Designing a minibinder against a plant CBF/NF-Y histone-domain protein

The target is the transcription factor CBF/NF-Y/archaeal histone domain-containing protein from Mesangiospermae.

Target sequence: MEPMDIVGKSKEDVSLPKSTMFKIIKEMLPPDVRVARDTQDLLVECCVEFINLVSSESNEVCNREDKKTIAPEHVLKALEVLGFGEYIEEVYAAYEHHKLETLR

Starting binder sequence: QDFLFAFFYRVLRSRSSDSDRDFLDEAAFAVQRATDLFFSELVRAVAAALDPDASEETKRRARRRLRELAEILRRGGSSTASRLRRLVARLRVQ

In silico complex, binder last:
């Protein structure tokens, strides 16, 4: 499923799927607890920063190994370096499951 | 459906200019899954810190984790980490 209105190189079409992320945030909050829009924006921006950090570290791992293209193993090593080692097992399992689906 | 896929893919493709390497599709998938985990953890910690029924120990653990995440994000040099730390300070004040 392609998200709508997200990709556009020639315009300010870099808008994020904020409405969907806001819905998830609201569903995860305790009943009768609300957070300001600024807080919701912040949580989305934290995800953007996380992506940037993981991508940048993956590129550095790839450089150190003299590879031309960033592969999943570079991402896993980046997660460890950044302090997200606890994510590795689930990300690896998800990647393996995805790979099996594409082979069928 | 993975509603965040195009968002994460867009950020991945725009993160660098001509000197950076391409990601394999499988590597982009790994980044997307890691980001799903990060978003879930982030929101879950905020929710725990705000939950009136949660024990004080649970709230303290949530706030501690949020501070840890902010410190990691600070490596990117953006105002986002500072904003997250200010949120944590606000969550501490009941």
């Amino acid at each position: 499923m392609e998200p709508m209105d997200i990709v556009g190189k020639s315009k300010e079409d870099v808008s994020l799927p904020k409405s969907t992320m806001f819905k998830i945030i609201k569903e995860m909050l305790p009943p009768d607890v609300r957070v300001a829009r600024d807080t919701q924006d912040l949580l989305v921006e934290c995800c953007v920063e996380f992506i940037n950090l993981v991508s940048s570290e993956s590129n550095e791992v790839c450089n150190r190994e003299d590879k031309k293209t960033i592969a999943p193993e570079h991402v896993l090593k980046a997660l460890e370096v950044l302090g997200f080692g606890e994510y590795i097992e689930e990300v690896y399992a998800a990647y393996e499951h995805h790979k099996l689906e594409t082979l069928r | 459906q993975d509603f965040l896929f195009a968002f994460f893919y867009r950020v991945l493709r725009s993160r660098s200019s001509d000197s950076d390497r391409d990601f394999l599709d499988e590597a982009a998938f790994a980044v997307q899954r890691a980001t799903d985990l990060f978003f879930s953890e982030l929101v879950r910690a905020v929710a725990a810190a705000l939950d009136p029924d949660a024990s004080e120990e649970t709230k303290r653990r949530a706030r501690r984790r949020l501070r840890e995440l902010a410190e990691i994000l600070r490596r990117g040099g953006s105002s986002t980490a500072s904003r997250l730390r200010r949120l944590v300070a606000r969550l501490r004040v009941q």

All structures and outcomes here are a model's predictions, and none has been measured.

Step 1 makes F5Y+F7W+L12F+F29V in the starting design, our current lead, and predicted binding stays about the same. In binder helix 1, W7 keeps target L16 and trades P17 for S15 and I51, while F12 moves from target I51 to S55 and I70. The larger rings find different partners without a net benefit.

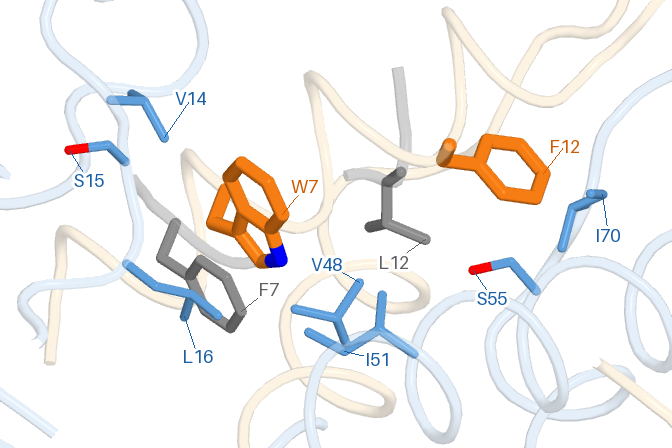
F7W and L12F near target L16, I51 and I70, with old side chains gray, new ones orange and target residues blue. Throughout, dashed lines are the polar contacts of just the one model drawn; only those that persist from model to model count as bonds in the text.

Step 2, F3V+R15T+V31M+L50Y, leaves the modelled interaction much as it was. In helix 2, the longer M31 reaches target V54 and S55 as well as V75, and in helix 1, T15 hydrogen-bonds to target N52. Added contacts need not add up to a better design.

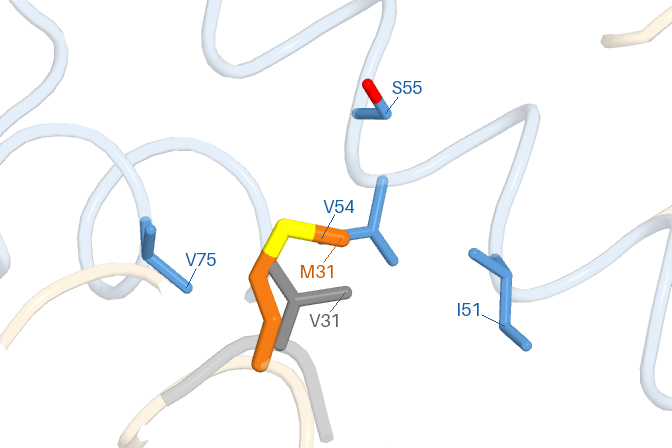
V31M with target V54, S55 and V75.

Step 3, F8Q+E26K+F38Y+V46I, is expected neither to help nor to hurt. Helix 2's Y38 loses target C47 but stays against C46, F50, F84 and Y87, suggesting that this greasy patch accepts either ring. The binder shifts, and its polar Q8 leaves target I51.

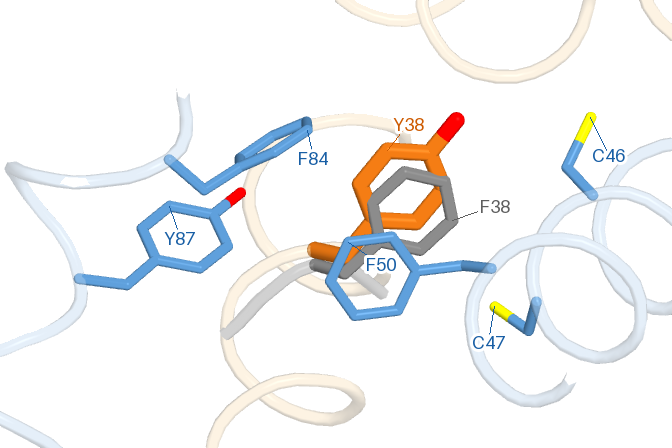
F38Y among target C46, F50, F84 and Y87.

Step 4 brings F7A+R13K+L50A+L69D, with no real predicted change. Binder A7 keeps target P17 but gives up L16, which binder F8 and V11 now cover, perhaps compensating. Binder A50 and D69 only graze their former target partners, V33 and F84.

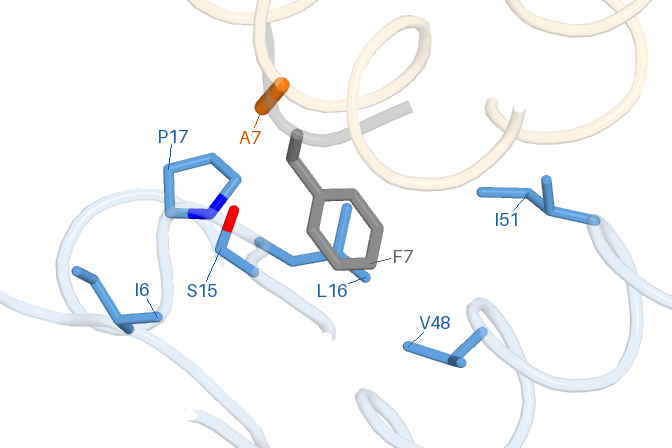
F7A beside target L16 and P17.

In step 5, V11Q+S14R+R65M, modelled binding holds level. The binder repositions, Q11 largely releases target I51, and helix 3 loses the salt bridge from R65 to target E86. That charge pair appears dispensable.

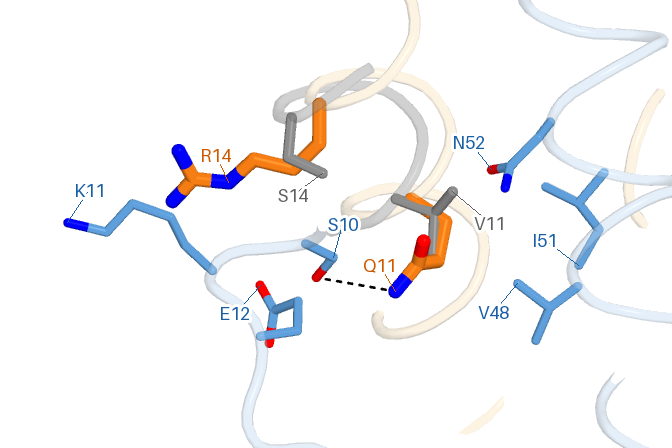
V11Q and S14R near target V48, I51 and N52.

Step 6, F29D+F39M+A47V+R65H, is also a predicted tie. In helix 2, M39 keeps target M21, I25 and C47 and exchanges I24 for M28, so a flexible hydrophobic chain seems able to stand in for the ring. Binder D29 gives up most of the packing against target A94, Y95 and H98.

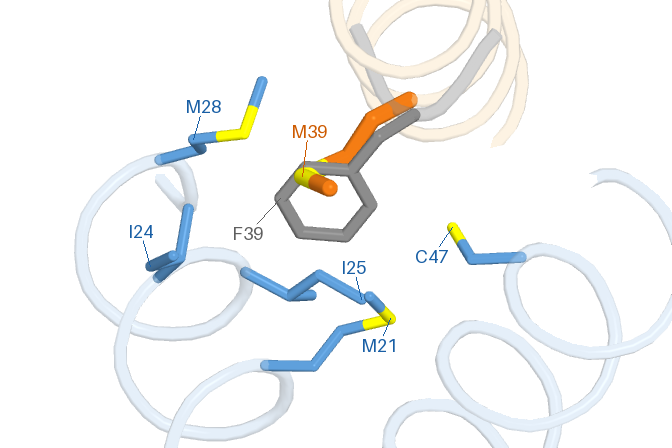
F39M among target M21, I24, I25, M28 and C47.

With step 7, S14R+R15L+L24I+L37R, expected binding hardly moves. Binder I24 preserves the backbone hydrogen bond to target I70. In helix 2, R37 lies along target Y87 and E90 as leucine did and adds a salt bridge to E90, though the set brings no advantage.

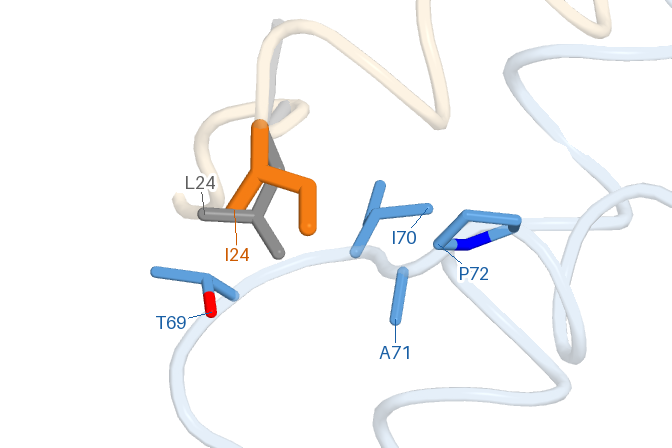
L24I beside target T69, I70, A71 and P72.

Step 8, A6S+R15L+R21S+L37R, yields neither a predicted gain nor a loss. At the start of helix 2, S21 lacks arginine's reach to target C62, K67 and K68, but hydrogen-bonds to N59 and N63. A short polar side chain may suffice here.

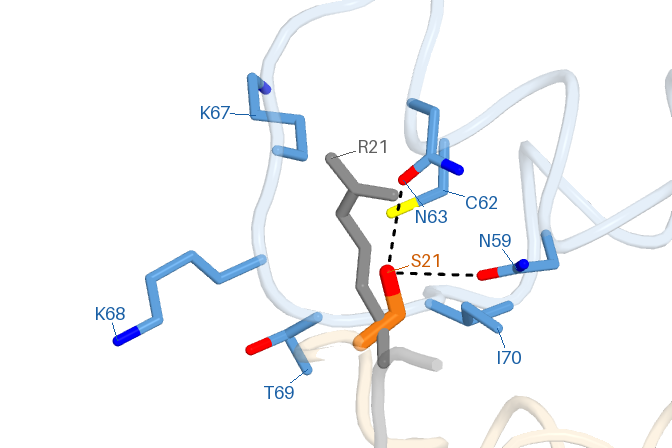
R21S with target N59, N63, K68 and I70.

Step 9 combines R15L+A30N+L37R, and the modelled interaction again matches the current lead. In helix 2, N30 keeps alanine's contact with target V75, adds V91 and Y95, and hydrogen-bonds to the P72 backbone. Losses elsewhere, including binder V11 against target I51, may offset this.

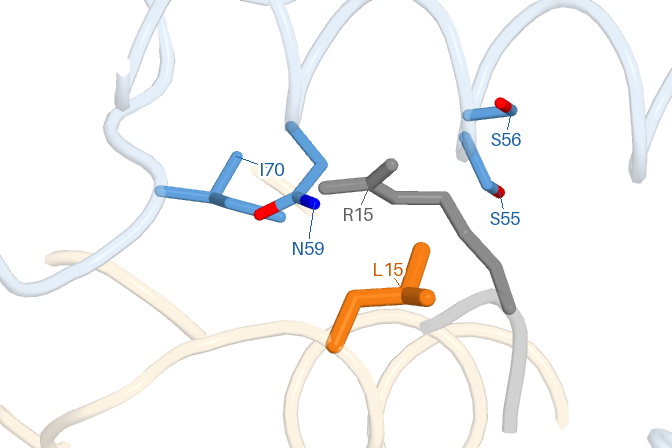
R15L near target S55 and N59, with the old binder laid onto the new pose.

Step 10, D36K+L37R+L42A, is predicted to boost binding. All these changes lie in helix 2: K36 has no lasting target contact, R37 pairs with target E90, and A42 surrenders most of leucine's packing against target L43 and C46. Elsewhere, binder F3 and F7 pick up target M21. Since L37R also appeared in ties, its salt bridge cannot simply take the credit, and the contacts do not clearly explain the gain. This design becomes the current lead.

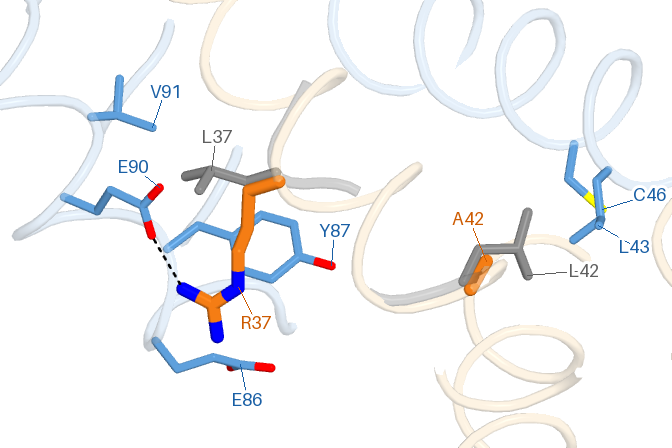
L37R and L42A with target L43, C46, Y87 and E90.

Step 11, P52N+L73Y+R83M, is predicted to diminish binding. In helix 3, Y73 hydrogen-bonds to the backbone of target C46 but trades F50 for L53. In helix 4, uncharged M83 cannot keep arginine's salt bridge to target D41. Either could contribute, and the current lead stays.

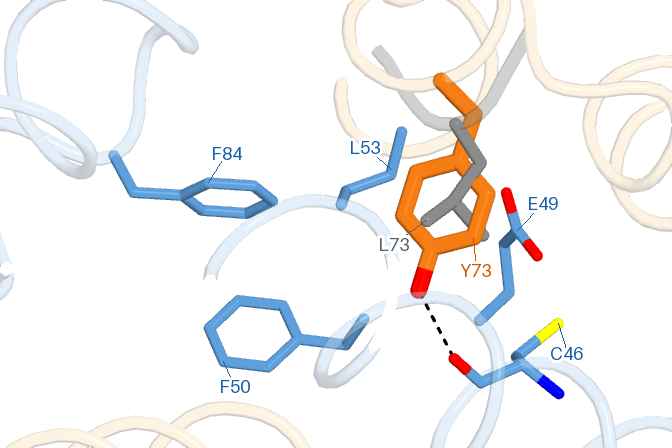
L73Y among target C46, E49, F50 and L53.

After step 12, R21L+E26I+A27V+P52K, the modelled interaction gets weaker. Binder R21 had hydrogen-bonded to target N59, N63 and K67, whereas L21 holds on to nothing. Binder I26 and V27 keep their partners, so the lost polar network is the likelier cause, consistent with serine's having kept part of it in step 8.

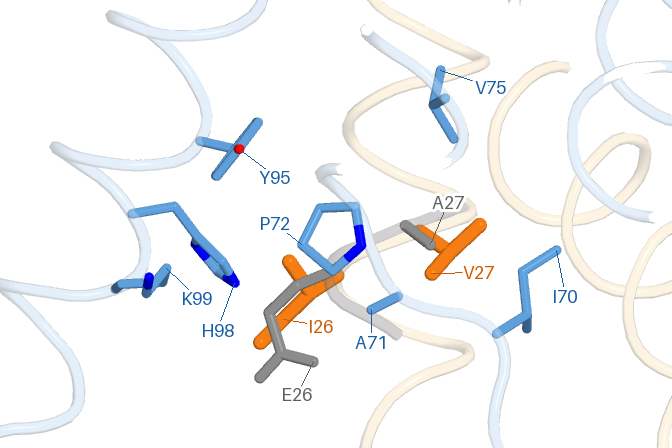
A27V and E26I near target I70, P72, Y95 and K99.

Step 13, R10I+F29L+F39M+R83L, gives a large predicted loss. Binder I10 leaves target P17, binder L29 retains only target H98, and binder L83 loses the salt bridge to target D41 and sits by acidic E45 and E49, a poor match for leucine. The binder also shifts, and helix 1 sheds contacts with target M21. F39M was tolerated in step 6, which points toward the other changes or their combination.

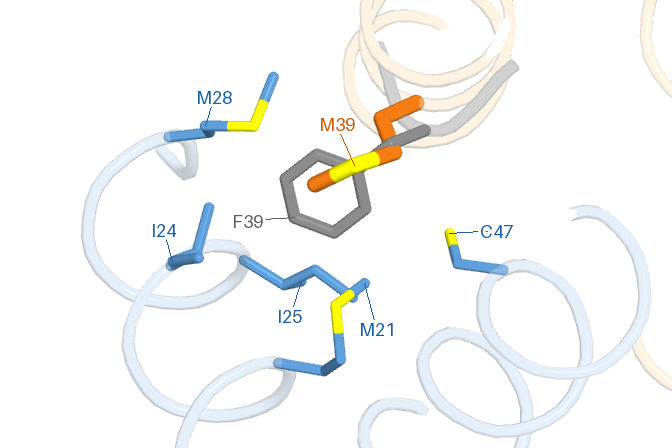
F39M with target M21, I24, I25, M28 and C47.

Step 14, F8I+D18G+A30N+E68R, gives a predicted gain. In the loop after helix 1, G18 forms a backbone hydrogen bond with target K68, where aspartate had no stable contact; glycine's flexibility may allow the approach. Binder N30 again bonds to the backbone of target P72, while binder I8 keeps only target I51 and R68 just brushes target G83. A30N was part of a tie in step 9, so the combination may matter. These changes are all carried into the current lead.

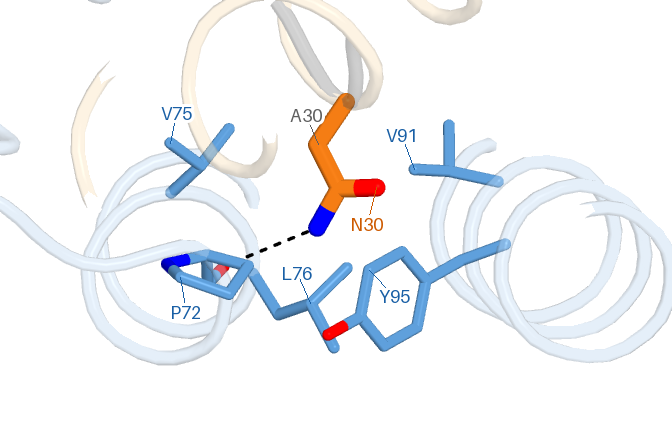
A30N among target P72, V75, V91 and Y95.

Step 15, L12Y+D20M+L24I+V43N, is expected to hurt binding. In helix 2, V43 had nestled against target I25, M28 and L43, a nonpolar patch that polar N43 scarcely reaches. In the loop, M20 loses the backbone hydrogen bond to target T69. Binder Y12 and I24 keep their contacts, making them less likely causes.

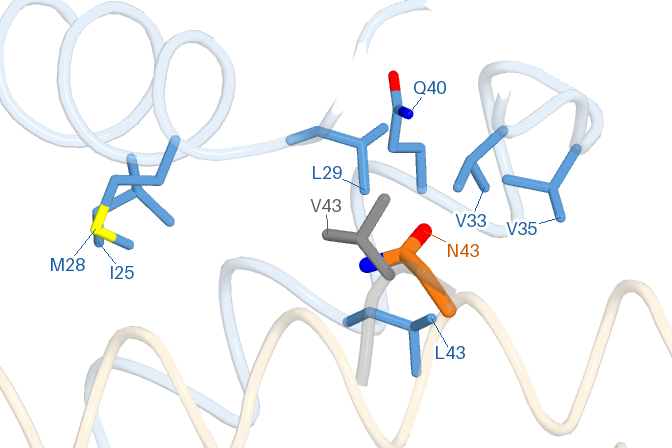
V43N near target I25, M28, L29 and L43.

Step 16, F7V+R37L+L50R+D53R, leaves predicted binding about level with the current lead. Binder V7 retains only target L16, and L37 forfeits the salt bridge to target E90. Possibly in compensation, R50 bonds to the backbone of target R34, and the loop's R53 turns a repulsion from target D32 into a salt bridge. The changes are not kept.

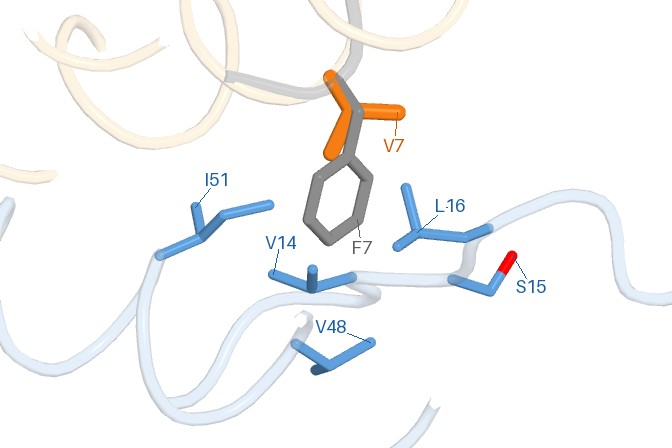
F7V with target V14, L16, V48 and I51.

With step 17, L4P+S17P+G18A+A27I, the modelled interaction weakens. Binder positions 17 and 18 both lose their backbone hydrogen bonds to target K68. Proline has no amide hydrogen and alanine bends less freely than glycine, so the loop may no longer fit. Helix 2's I27 adds target P72 without rescuing the set.

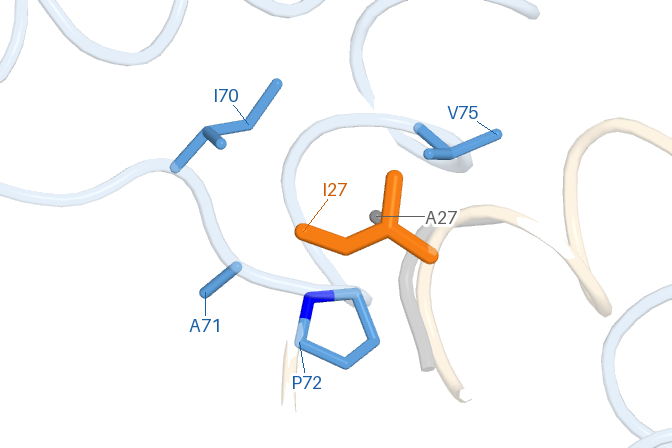
A27I beside target I70, A71 and P72.

Step 18, D20S+N30F+A34F, brings a predicted loss. Binder S20 keeps its hold on target T69. In helix 2, F34 spreads beyond target F50 and L79 to neighbors including L76 and V91, while F30 loses the hydrogen bond to target P72. That loss, or crowding by rings a helical turn apart, may outweigh the extra packing.

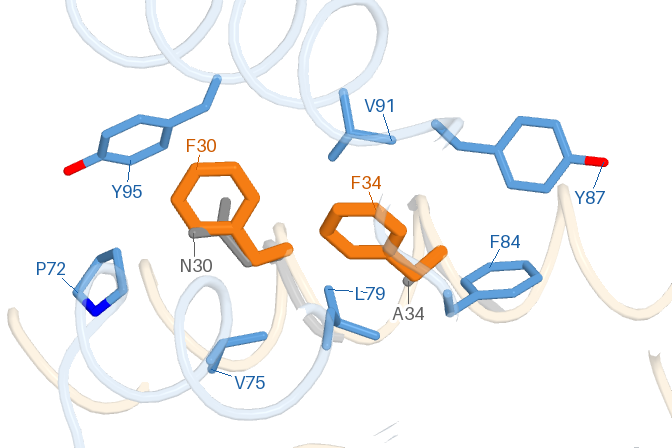
A34F and N30F among target P72, L79, Y87 and V91.

Step 19, A6S+R10F+L12R+S17M, is predicted to diminish binding. In helix 1, F10 spreads over target V14, S15, L16, V48 and I51, but apparently partly at the expense of binder F7. Charged R12 abandons leucine's packing against target S55 and I70, and the loop's M17 loses the backbone bond to target K68. Both are plausible costs.

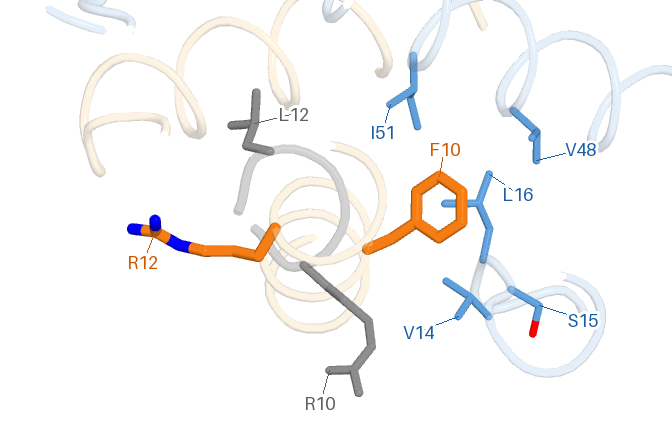
R10F and L12R with target V14, L16 and I51, the old binder laid onto the new pose.

The best design overall comes from step 14. It carries F8I+D18G+A30N+D36K+L37R+L42A+E68R and is predicted to bind better than the start, with a confidently modelled interface.

Final binder sequence: QDFLFAFIYRVLRSRSSGSDRDFLDEAAFNVQRATKRFFSEAVRAVAAALDPDASEETKRRARRRLRRLAEILRRGGSSTASRLRRLVARLRVQ

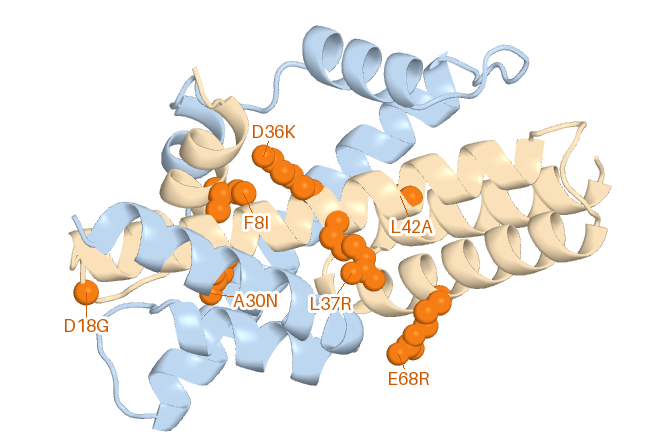
The final complex, target pale blue and binder pale orange, with side chains that differ from the start as orange spheres.

The predictions favor a binder whose helix 2 presents a hydrophobic face: an aromatic residue at 38 against target F50, F84 and Y87, and nonpolar residues at 39 and 43 around target I25 and L43. Binder positions 30 and 34 appear to suit modest side chains, with N30 able to bond to the backbone of target P72. Helix 1 covers target L16, I51 and I70, tolerating several nonpolar sizes at position 7, while a hydrophobic residue seems preferable at 12.

They also favor a pliable binder loop, with S17, G18 and D20 laying their backbone against target K68 and T69, along with binder L73 by target F50 and a positive residue at 83 near target D41 and E45. Features to avoid are a stiffened loop, bulky rings at both 30 and 34, a polar residue at 43, and nonpolar replacements for R21 or R83. Each was tried alongside other changes, so these preferences remain inferences.